# A nanobody against the helical face of Vsr endonuclease

The nanobody covers one face of a helix on Vsr, a DNA mismatch endonuclease from Pseudomonadota, together with the strands beside it. The helix is polar toward one end and hydrophobic toward the other.

Target sequence: MADTVSKETRSRIMAAVRGRNTQPELSLRSYLHRAGFRYRLHDKKLPGRPDLVFPKYGAVIFVNGCFWHGHDCTRFSWPKTREAFWCEKILGNKNRDARNHMELLLAGWRVAIVWGCSLQGKTSLGIDTVASECVRWLGSTEQTLSIFGSGTRAGGR

Starting nanobody: QVQLVEYGGGSVQAGGYLRLSCVASGSVYGIDLMGWYRQAPGKERELVASIASDGDTGYADSVKGRFTISRDNAKNTVYLQMNSLKPEDTAVYYCAALEHSRPFRLYWGQGTQVTVSS

The predicted pose of the binder on its target:
Amino acid sequence: MADTVSKETRSRIMAAVRGRNTQPELSLRSYLHRAGFRYRLHDKKLPGRPDLVFPKYGAVIFVNGCFWHGHDCTRFSWPKTREAFWCEKILGNKNRDARNHMELLLAGWRVAIVWGCSLQGKTSLGIDTVASECVRWLGSTEQTLSIFGSGTRAGGR
Amino acid sequence: QVQLVEYGGGSVQAGGYLRLSCVASGSVYGIDLMGWYRQAPGKERELVASIASDGDTGYADSVKGRFTISRDNAKNTVYLQMNSLKPEDTAVYYCAALEHSRPFRLYWGQGTQVTVSS
């Protein structure tokens, strides 16, 4: 019997494939807008089409789904069916993410990644915690930020 | 925590070749991408070539077919073979490394001058 991606996981894959306006992204946008921040969405002119672009702060924020971007956390596991196909897709996304983020940093942008595990499920830090960290970072001079859920193995500095 | 040192720059005639190397040291475990960037006087720093930890490569259109990026993981070294050099390749070449997940940081080398005379 072949292992299959769960129905829930397949549904999350389809939402991630659409690539915009995911529930975690919408929650973060709403919080930041209420906090007085103004941003552009999905700027096609920038590497990786960052979910949020803050020209005033020279900063961009990516809201990444853990499965599609291969984040080493409890919300990610390698698919058990069509392994070669999904491995190629996920590794390709990870490589493209790295190149896009390096290009943005080179151009003087500050770059943050908000991982889905920080906003959903058992590893969630909650929107207030995640958004407050984004606000702190936006007001700082720090070049990078990575926010991931509690109990993940990925480094978060 | 990561230091990058470039080697191999210098002056050559148009049509010549050079091989640059970039040695990474320190806490190199988390480097996901390394690459070469260049900056000519009065211009912005631009990508030349990059190589991911899995060996996947990328090149600027202006150097495709002339430059080759490669790496030796045992030595934590990335190479740029530059063939058929042109005067417009004259620039300071910088090695860069991105730690993408542990932590999320960008590192630069000090740069090495490449001068191509006609």

Numbering runs sequentially along each chain, without an antibody scheme, and all mutations are in the binder. At the start, the binder's CDR2 hydrogen-bonds to target N95 and R99, CDR1 rests on the middle of the helix, and the framework covers target M102 and L106. CDR3 reaches across the helix to target V111, I113 and T144 in the strands. All structures and binding outcomes here are computed, and none has been checked by experiment.

## Design 1: F104L

Consider F104L, which is predicted to leave binding about where it is. In CDR3, the phenylalanine bridges target H101 and L105 on the helix and V111, I113 and T144 on the strands. Leucine gives up the helix contacts but keeps those with the strands, including a backbone hydrogen bond to T144. That seems sufficient in this background, and the starting sequence remains the best design so far.

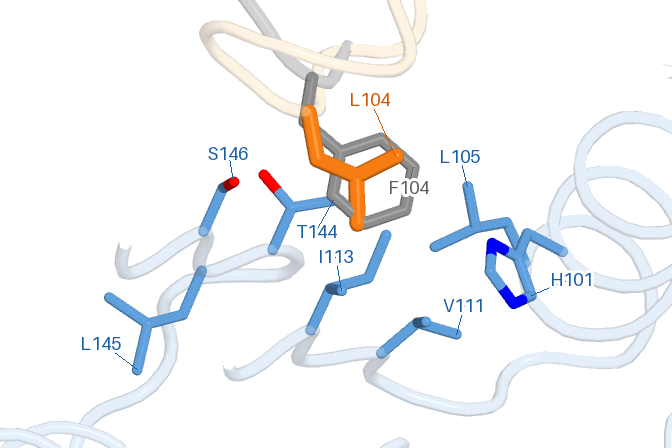
F104L, with the old side chain in gray, the new one in orange, and target residues including H101, L105, V111, I113 and T144 in blue. Here and below, any dashes link polar atoms that lie close in one sampled model; the discussion ignores those that don't recur across predictions.

## Design 2: D56Y

Predicted affinity for the D56Y variant drops sharply. Binder D56, in CDR2, holds target R99 through a salt bridge and a backbone hydrogen bond. Tyrosine makes neither and lies against target N95 instead. Binder S50 also loses its hydrogen bond to R99, and binder H100 comes away from target D97 and A98. The carboxylate probably secures a polar network around the arginine, which a bulky neutral ring cannot do. D56 stays.

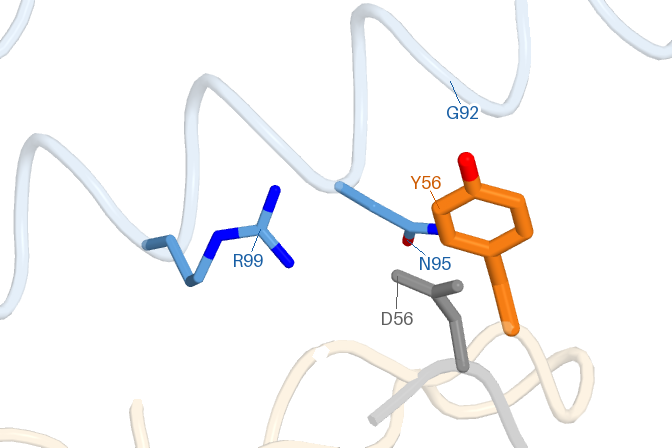
D56Y beside target G92, N95 and R99.

## Design 3: P103R

For P103R, the model returns improved binding. Neither proline nor arginine makes a lasting contact with the target from this CDR3 position, and elsewhere binder R45 loses its contact with target L106. The contacts do not explain the gain, although removing a proline may let the loop settle differently. The P103R variant becomes the best design so far.

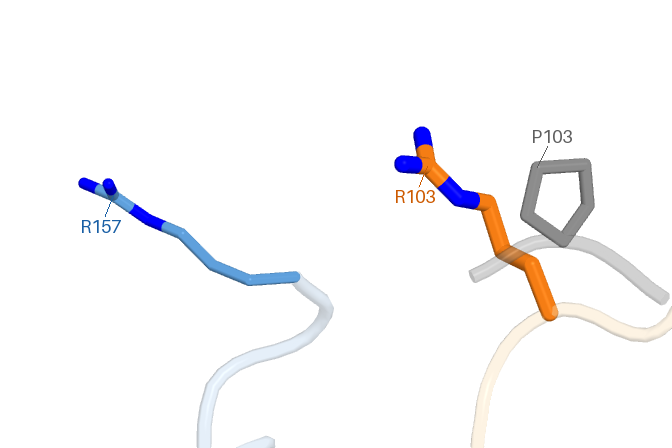
P103R shown with target R157.

## Design 4: L98T+S101D

Consider L98T+S101D, which is expected to weaken binding. Binder L98 in CDR3 sits against target A98 and M102, which the smaller, more polar threonine only grazes. Binder S101 has a backbone hydrogen bond to target S146; aspartate loses it and puts a negative charge near target D72.

Elsewhere, binder L33 and H100 lose some packing, and binder R102 approaches the like-charged target R153, although framework R45 and W108 gain contacts. Poorer hydrophobic cover and charge repulsion are both plausible causes, but the two mutations cannot be judged separately. Neither is kept.

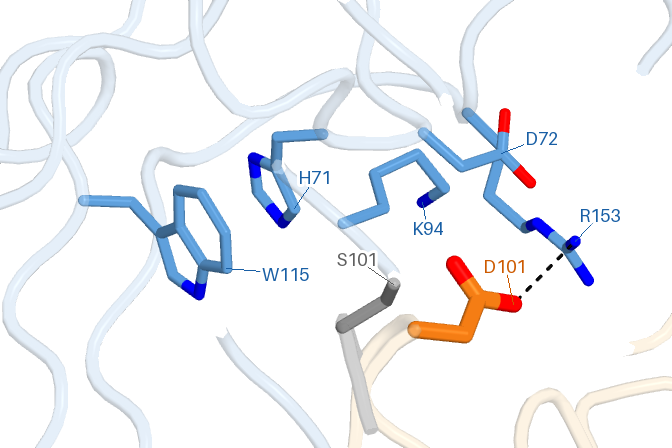
S101D among target H71, D72, K94, W115 and R153.

## Design 5: G58D+E99T

Predicted affinity for the G58D+E99T variant goes up. Binder position 58, in CDR2, only brushes target R99 as either glycine or aspartate, and binder position 99, in CDR3, has no persistent target contact before or after. Binder H100 meanwhile loses its contacts with target D97 and I113.

An extra negative charge near the arginine might help, or threonine might suit the loop better, but the contacts offer no clear explanation and neither mutation can be credited alone. Both join P103R in the best design so far.

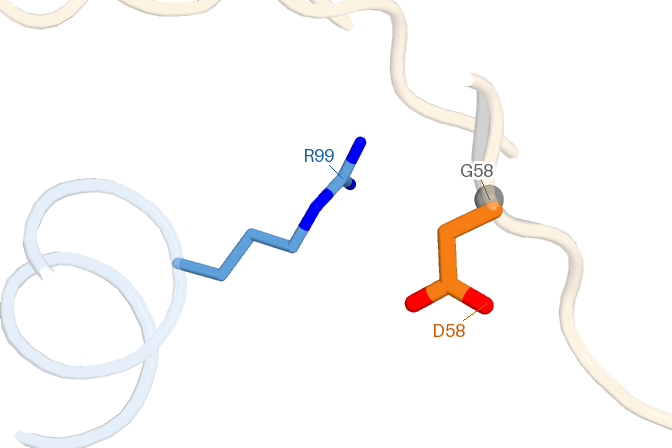
G58D next to target R99.

## Design 6: S101R+F104G

For S101R+F104G, the model returns severely impaired binding. Beforehand, binder S101 lightly touches target D72 and A154, while binder F104 lies against target H101, V111, I113 and T144. The mutant cannot be placed reliably on the target, so there are no new contacts to read. Stripping the ring from that patch and making the backbone more flexible could well be costly, but the long, charged arginine may contribute too. The pair is dropped.

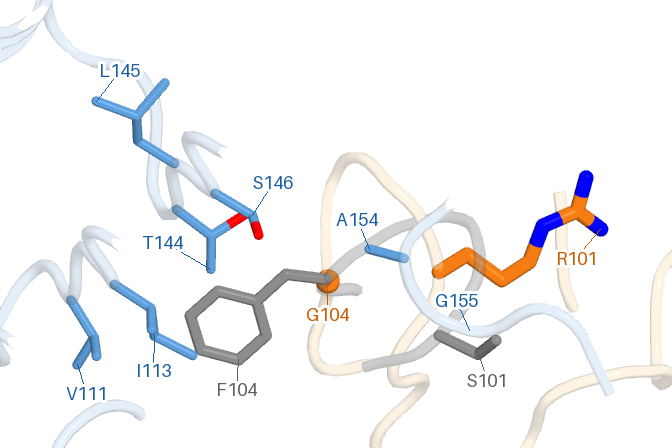
S101R+F104G with target V111, I113, T144, L145, S146, A154 and G155.

## Design 7: D54N

Consider D54N, which has little effect on predicted binding. Binder D54 in CDR2 hydrogen-bonds to target N95, whereas asparagine only skims target L91, G92 and N95. Binder D56 takes up a hydrogen bond to N95, and both it and binder S50 let go of target R99.

The new bond may compensate for the old ones. Since the salt bridge disappears here without an evident penalty, its loss alone probably does not explain D56Y, where tyrosine's bulk or the lack of a substitute hydrogen bond may also matter. The best design so far keeps D54.

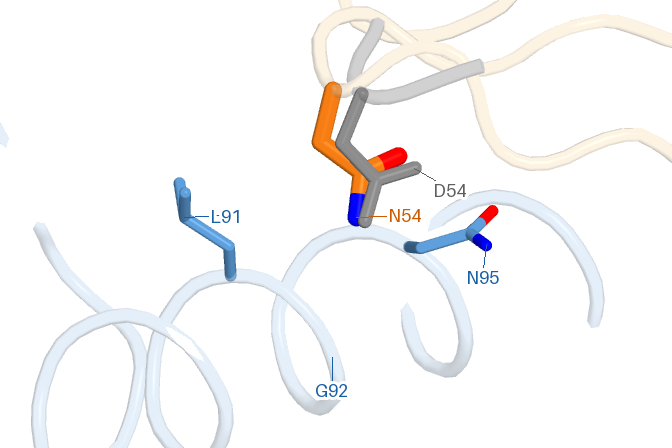
D54N near target L91, G92 and N95.

## Design 8: L98W

Predicted affinity for the L98W variant falls steeply. Leucine fits against target A98 and M102 in the middle of the interface, and with tryptophan the model finds no dependable arrangement of the complex. The likely reason is that the indole is too large for the space between the nanobody and the helix, though no clash can be read from so uncertain a structure. L98 is retained.

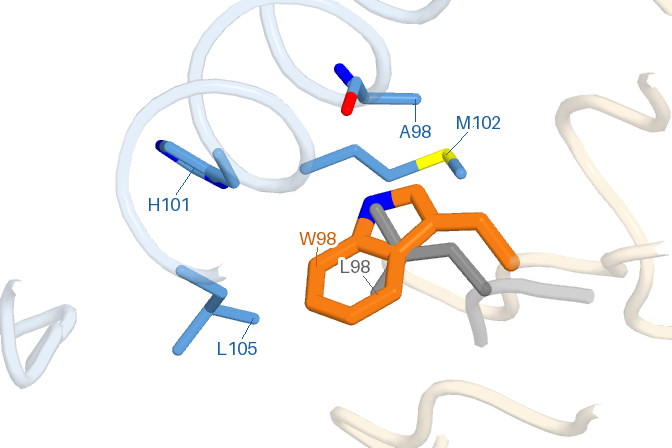
L98W facing target A98, H101, M102 and L105.

## Design 9: F104L

For F104L, now on top of G58D+E99T+P103R, the model returns weaker binding. Leucine keeps target V111 and T144, along with the backbone hydrogen bond, and picks up target L105, but it loses H101 and I113. Binder H100 shifts its packing from target A98 to I113.

The same mutation is about neutral in the starting sequence, where leucine still reaches I113. The smaller side chain seems to cover only part of this patch, at a cost that depends on the rest of the binder. F104 stays.

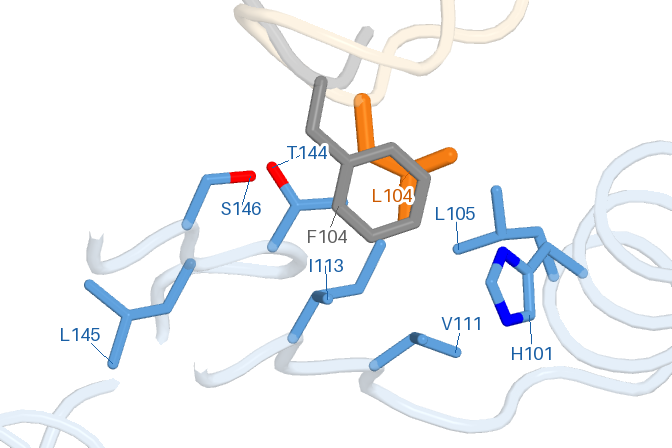
F104L amid target H101, L105, V111, I113 and T144.

## Design 10: S53L+F104Y

Consider S53L+F104Y, which is predicted to worsen binding. Binder S53 in CDR2 makes glancing contact with target N95, and leucine finds no stable partner there. Tyrosine at binder position 104 preserves the phenylalanine's contacts and adds a hydrogen bond to target H101.

Elsewhere, binder S50 loses its bond to target R99, and binder L98 comes off target M102. The local chemistry of the tyrosine looks reasonable, which raises the possibility of a disturbed CDR2, but this pair alone cannot settle it. Neither mutation is carried forward.

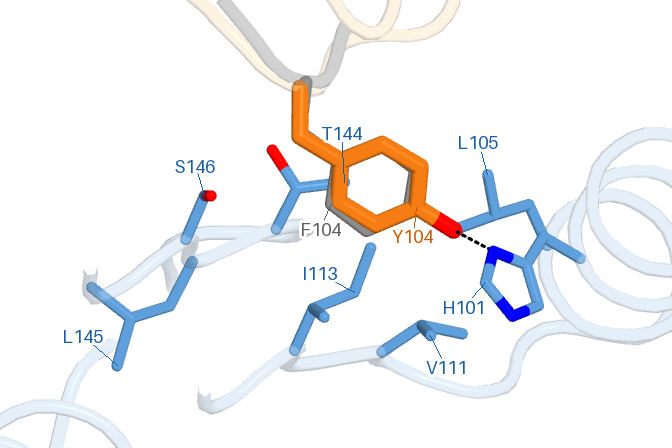
F104Y with target H101, L105, V111, I113 and T144.

## Design 11: S101T

Predicted affinity for the S101T variant stays about the same. Serine sits at the rim of the interface, just reaching target D72 and A154, and threonine just reaches D72. The added methyl group apparently finds nothing to bury itself against, and the best design so far is unchanged.

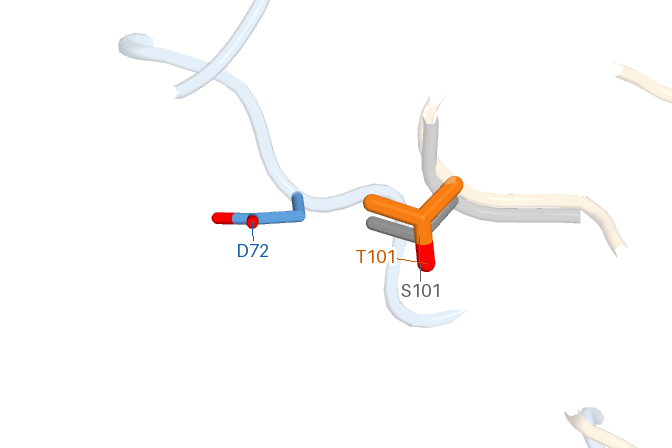
S101T beside target D72.

## Design 12: H100I

For H100I, the model returns stronger binding. The CDR3 histidine contacts target A98 and hydrogen-bonds to target H101. Isoleucine keeps the A98 contact and replaces the hydrogen bond with packing against H101.

An alanine methyl and a histidine ring can both accommodate an aliphatic neighbour, and isoleucine is cheaper to take out of water than histidine. That may be why the exchange pays. H100I is added to the best design so far.

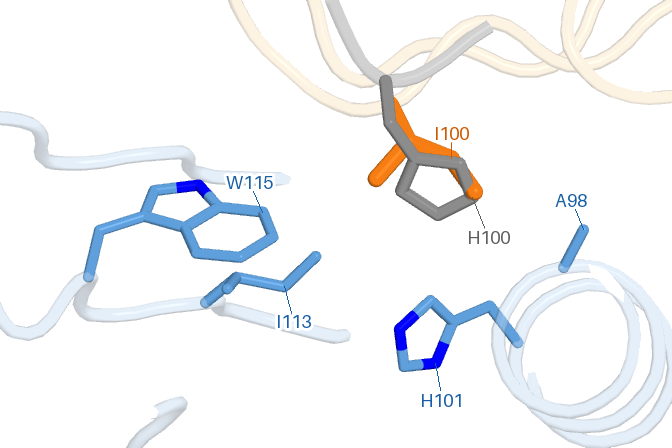
H100I among target A98, H101, I113 and W115.

## Design 13: S101Y

Consider S101Y, which leaves computed binding essentially unchanged. In this background, serine is in marginal contact with target H71, W115, S146 and F148. Tyrosine lies against target H71, K94 and W115 and hydrogen-bonds to the backbone of target H69, while binder L98 gains a contact with target H101.

The richer contacts do not account for the flat result. Perhaps ordering and desolvating a large side chain at the rim costs about as much as it returns. S101 is kept.

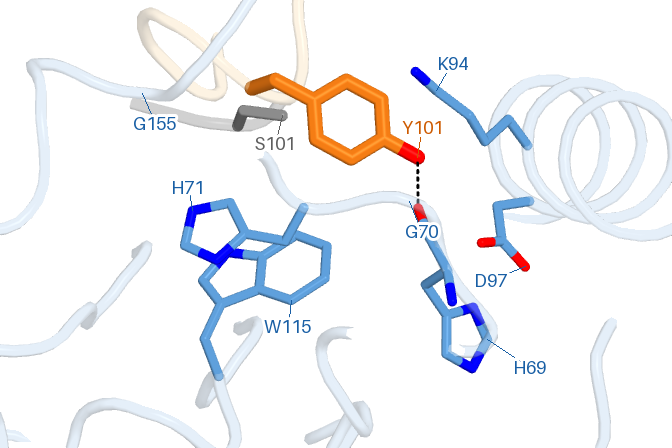
S101Y with nearby target residues including H69, H71, K94 and W115.

## Design 14: L33K

Predicted affinity for the L33K variant is far lower. Binder L33 in CDR1 nestles against target A98, R99 and M102, and lysine retains only A98. The hydrogen bonds from binder S50 and D56 to target R99 are lost, and binder R102 moves close to the positive target R153.

Lysine brings a positive charge to a largely nonpolar spot beside an arginine, so it probably spoils both the packing and the neighbouring polar network. The mutation is discarded.

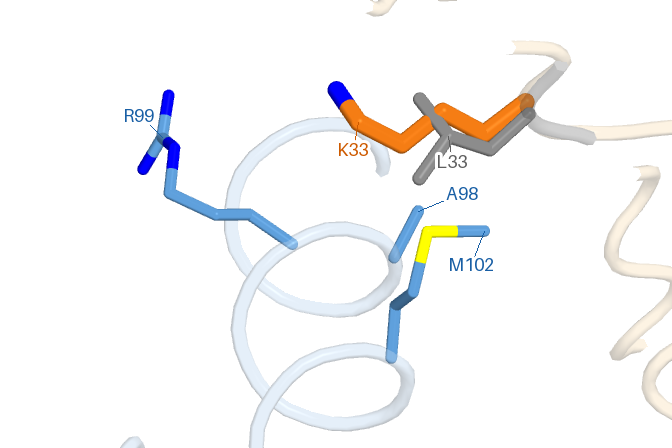
L33K facing target A98, R99 and M102.

## Design 15: F104Y

For F104Y alone, the model returns much the same binding. Tyrosine keeps the contacts with target H101, V111, I113 and T144, including the backbone hydrogen bond, and again adds a hydrogen bond to H101. Binder L98 gains contact with target H101, and binder I100 with target W115.

The hydroxyl seems tolerated, perhaps merely trading a bond with water for one with the target. This points toward S53L as the liability in design 10, though the backgrounds differ by H100I. F104 is retained.

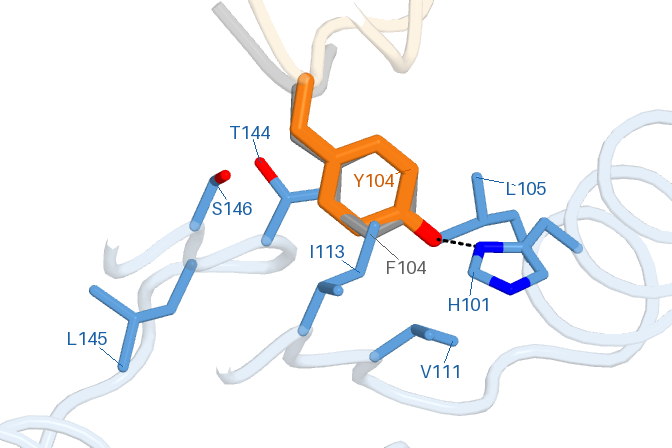
F104Y alongside target H101, L105, V111, I113 and T144.

## The final design

The best design overall is design 12, which carries G58D+E99T+H100I+P103R. It is predicted to bind far better than the starting nanobody, and its interface is modelled with confidence.

Final nanobody: QVQLVEYGGGSVQAGGYLRLSCVASGSVYGIDLMGWYRQAPGKERELVASIASDGDTDYADSVKGRFTISRDNAKNTVYLQMNSLKPEDTAVYYCAALTISRRFRLYWGQGTQVTVSS

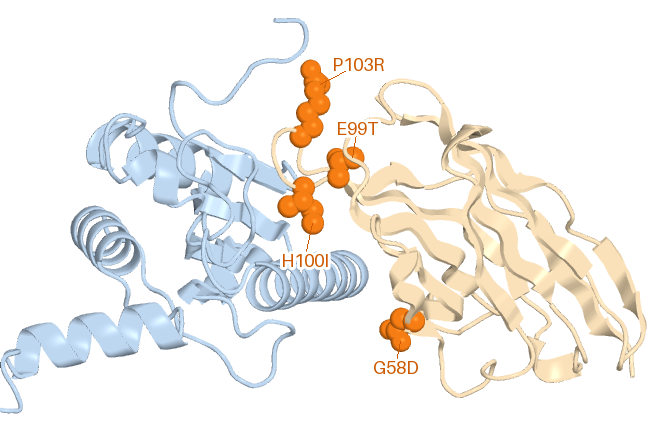
The whole final complex, with the target in pale blue, the binder in pale orange, and the side chains of G58D+E99T+H100I+P103R as orange spheres.

## What this target wants from a binder

The predictions favor medium-sized aliphatic side chains over the middle of the helix. Binder L33, L98 and I100 together cover target A98, H101 and M102, with isoleucine preferred to histidine at 100. Binder Y37, L106 and W108 extend that cover toward target L105 and L106, though no mutation tests them. At binder position 104, an aromatic ring spans helix and strands: phenylalanine and tyrosine do about equally well, while leucine is adequate in only one of two backgrounds.

Around target N95 and R99, the predictions favor small polar or acidic side chains, as at binder S50, D54 and D56, with asparagine tolerated at 54. P103R and the pair G58D+E99T are also favored, for reasons the contacts leave open. Binder position 101 accepts serine, threonine or tyrosine with little difference.

The changes to avoid, on these predictions, are a positive charge at binder position 33 and a bulky ring at 56 or 98. L98T+S101D, S101R+F104G and S53L+F104Y are disfavored as pairs. Above all, the modelled interface favors snug hydrophobic packing on the helix, with a ring reaching to the strands and compact polar groups around target N95 and R99.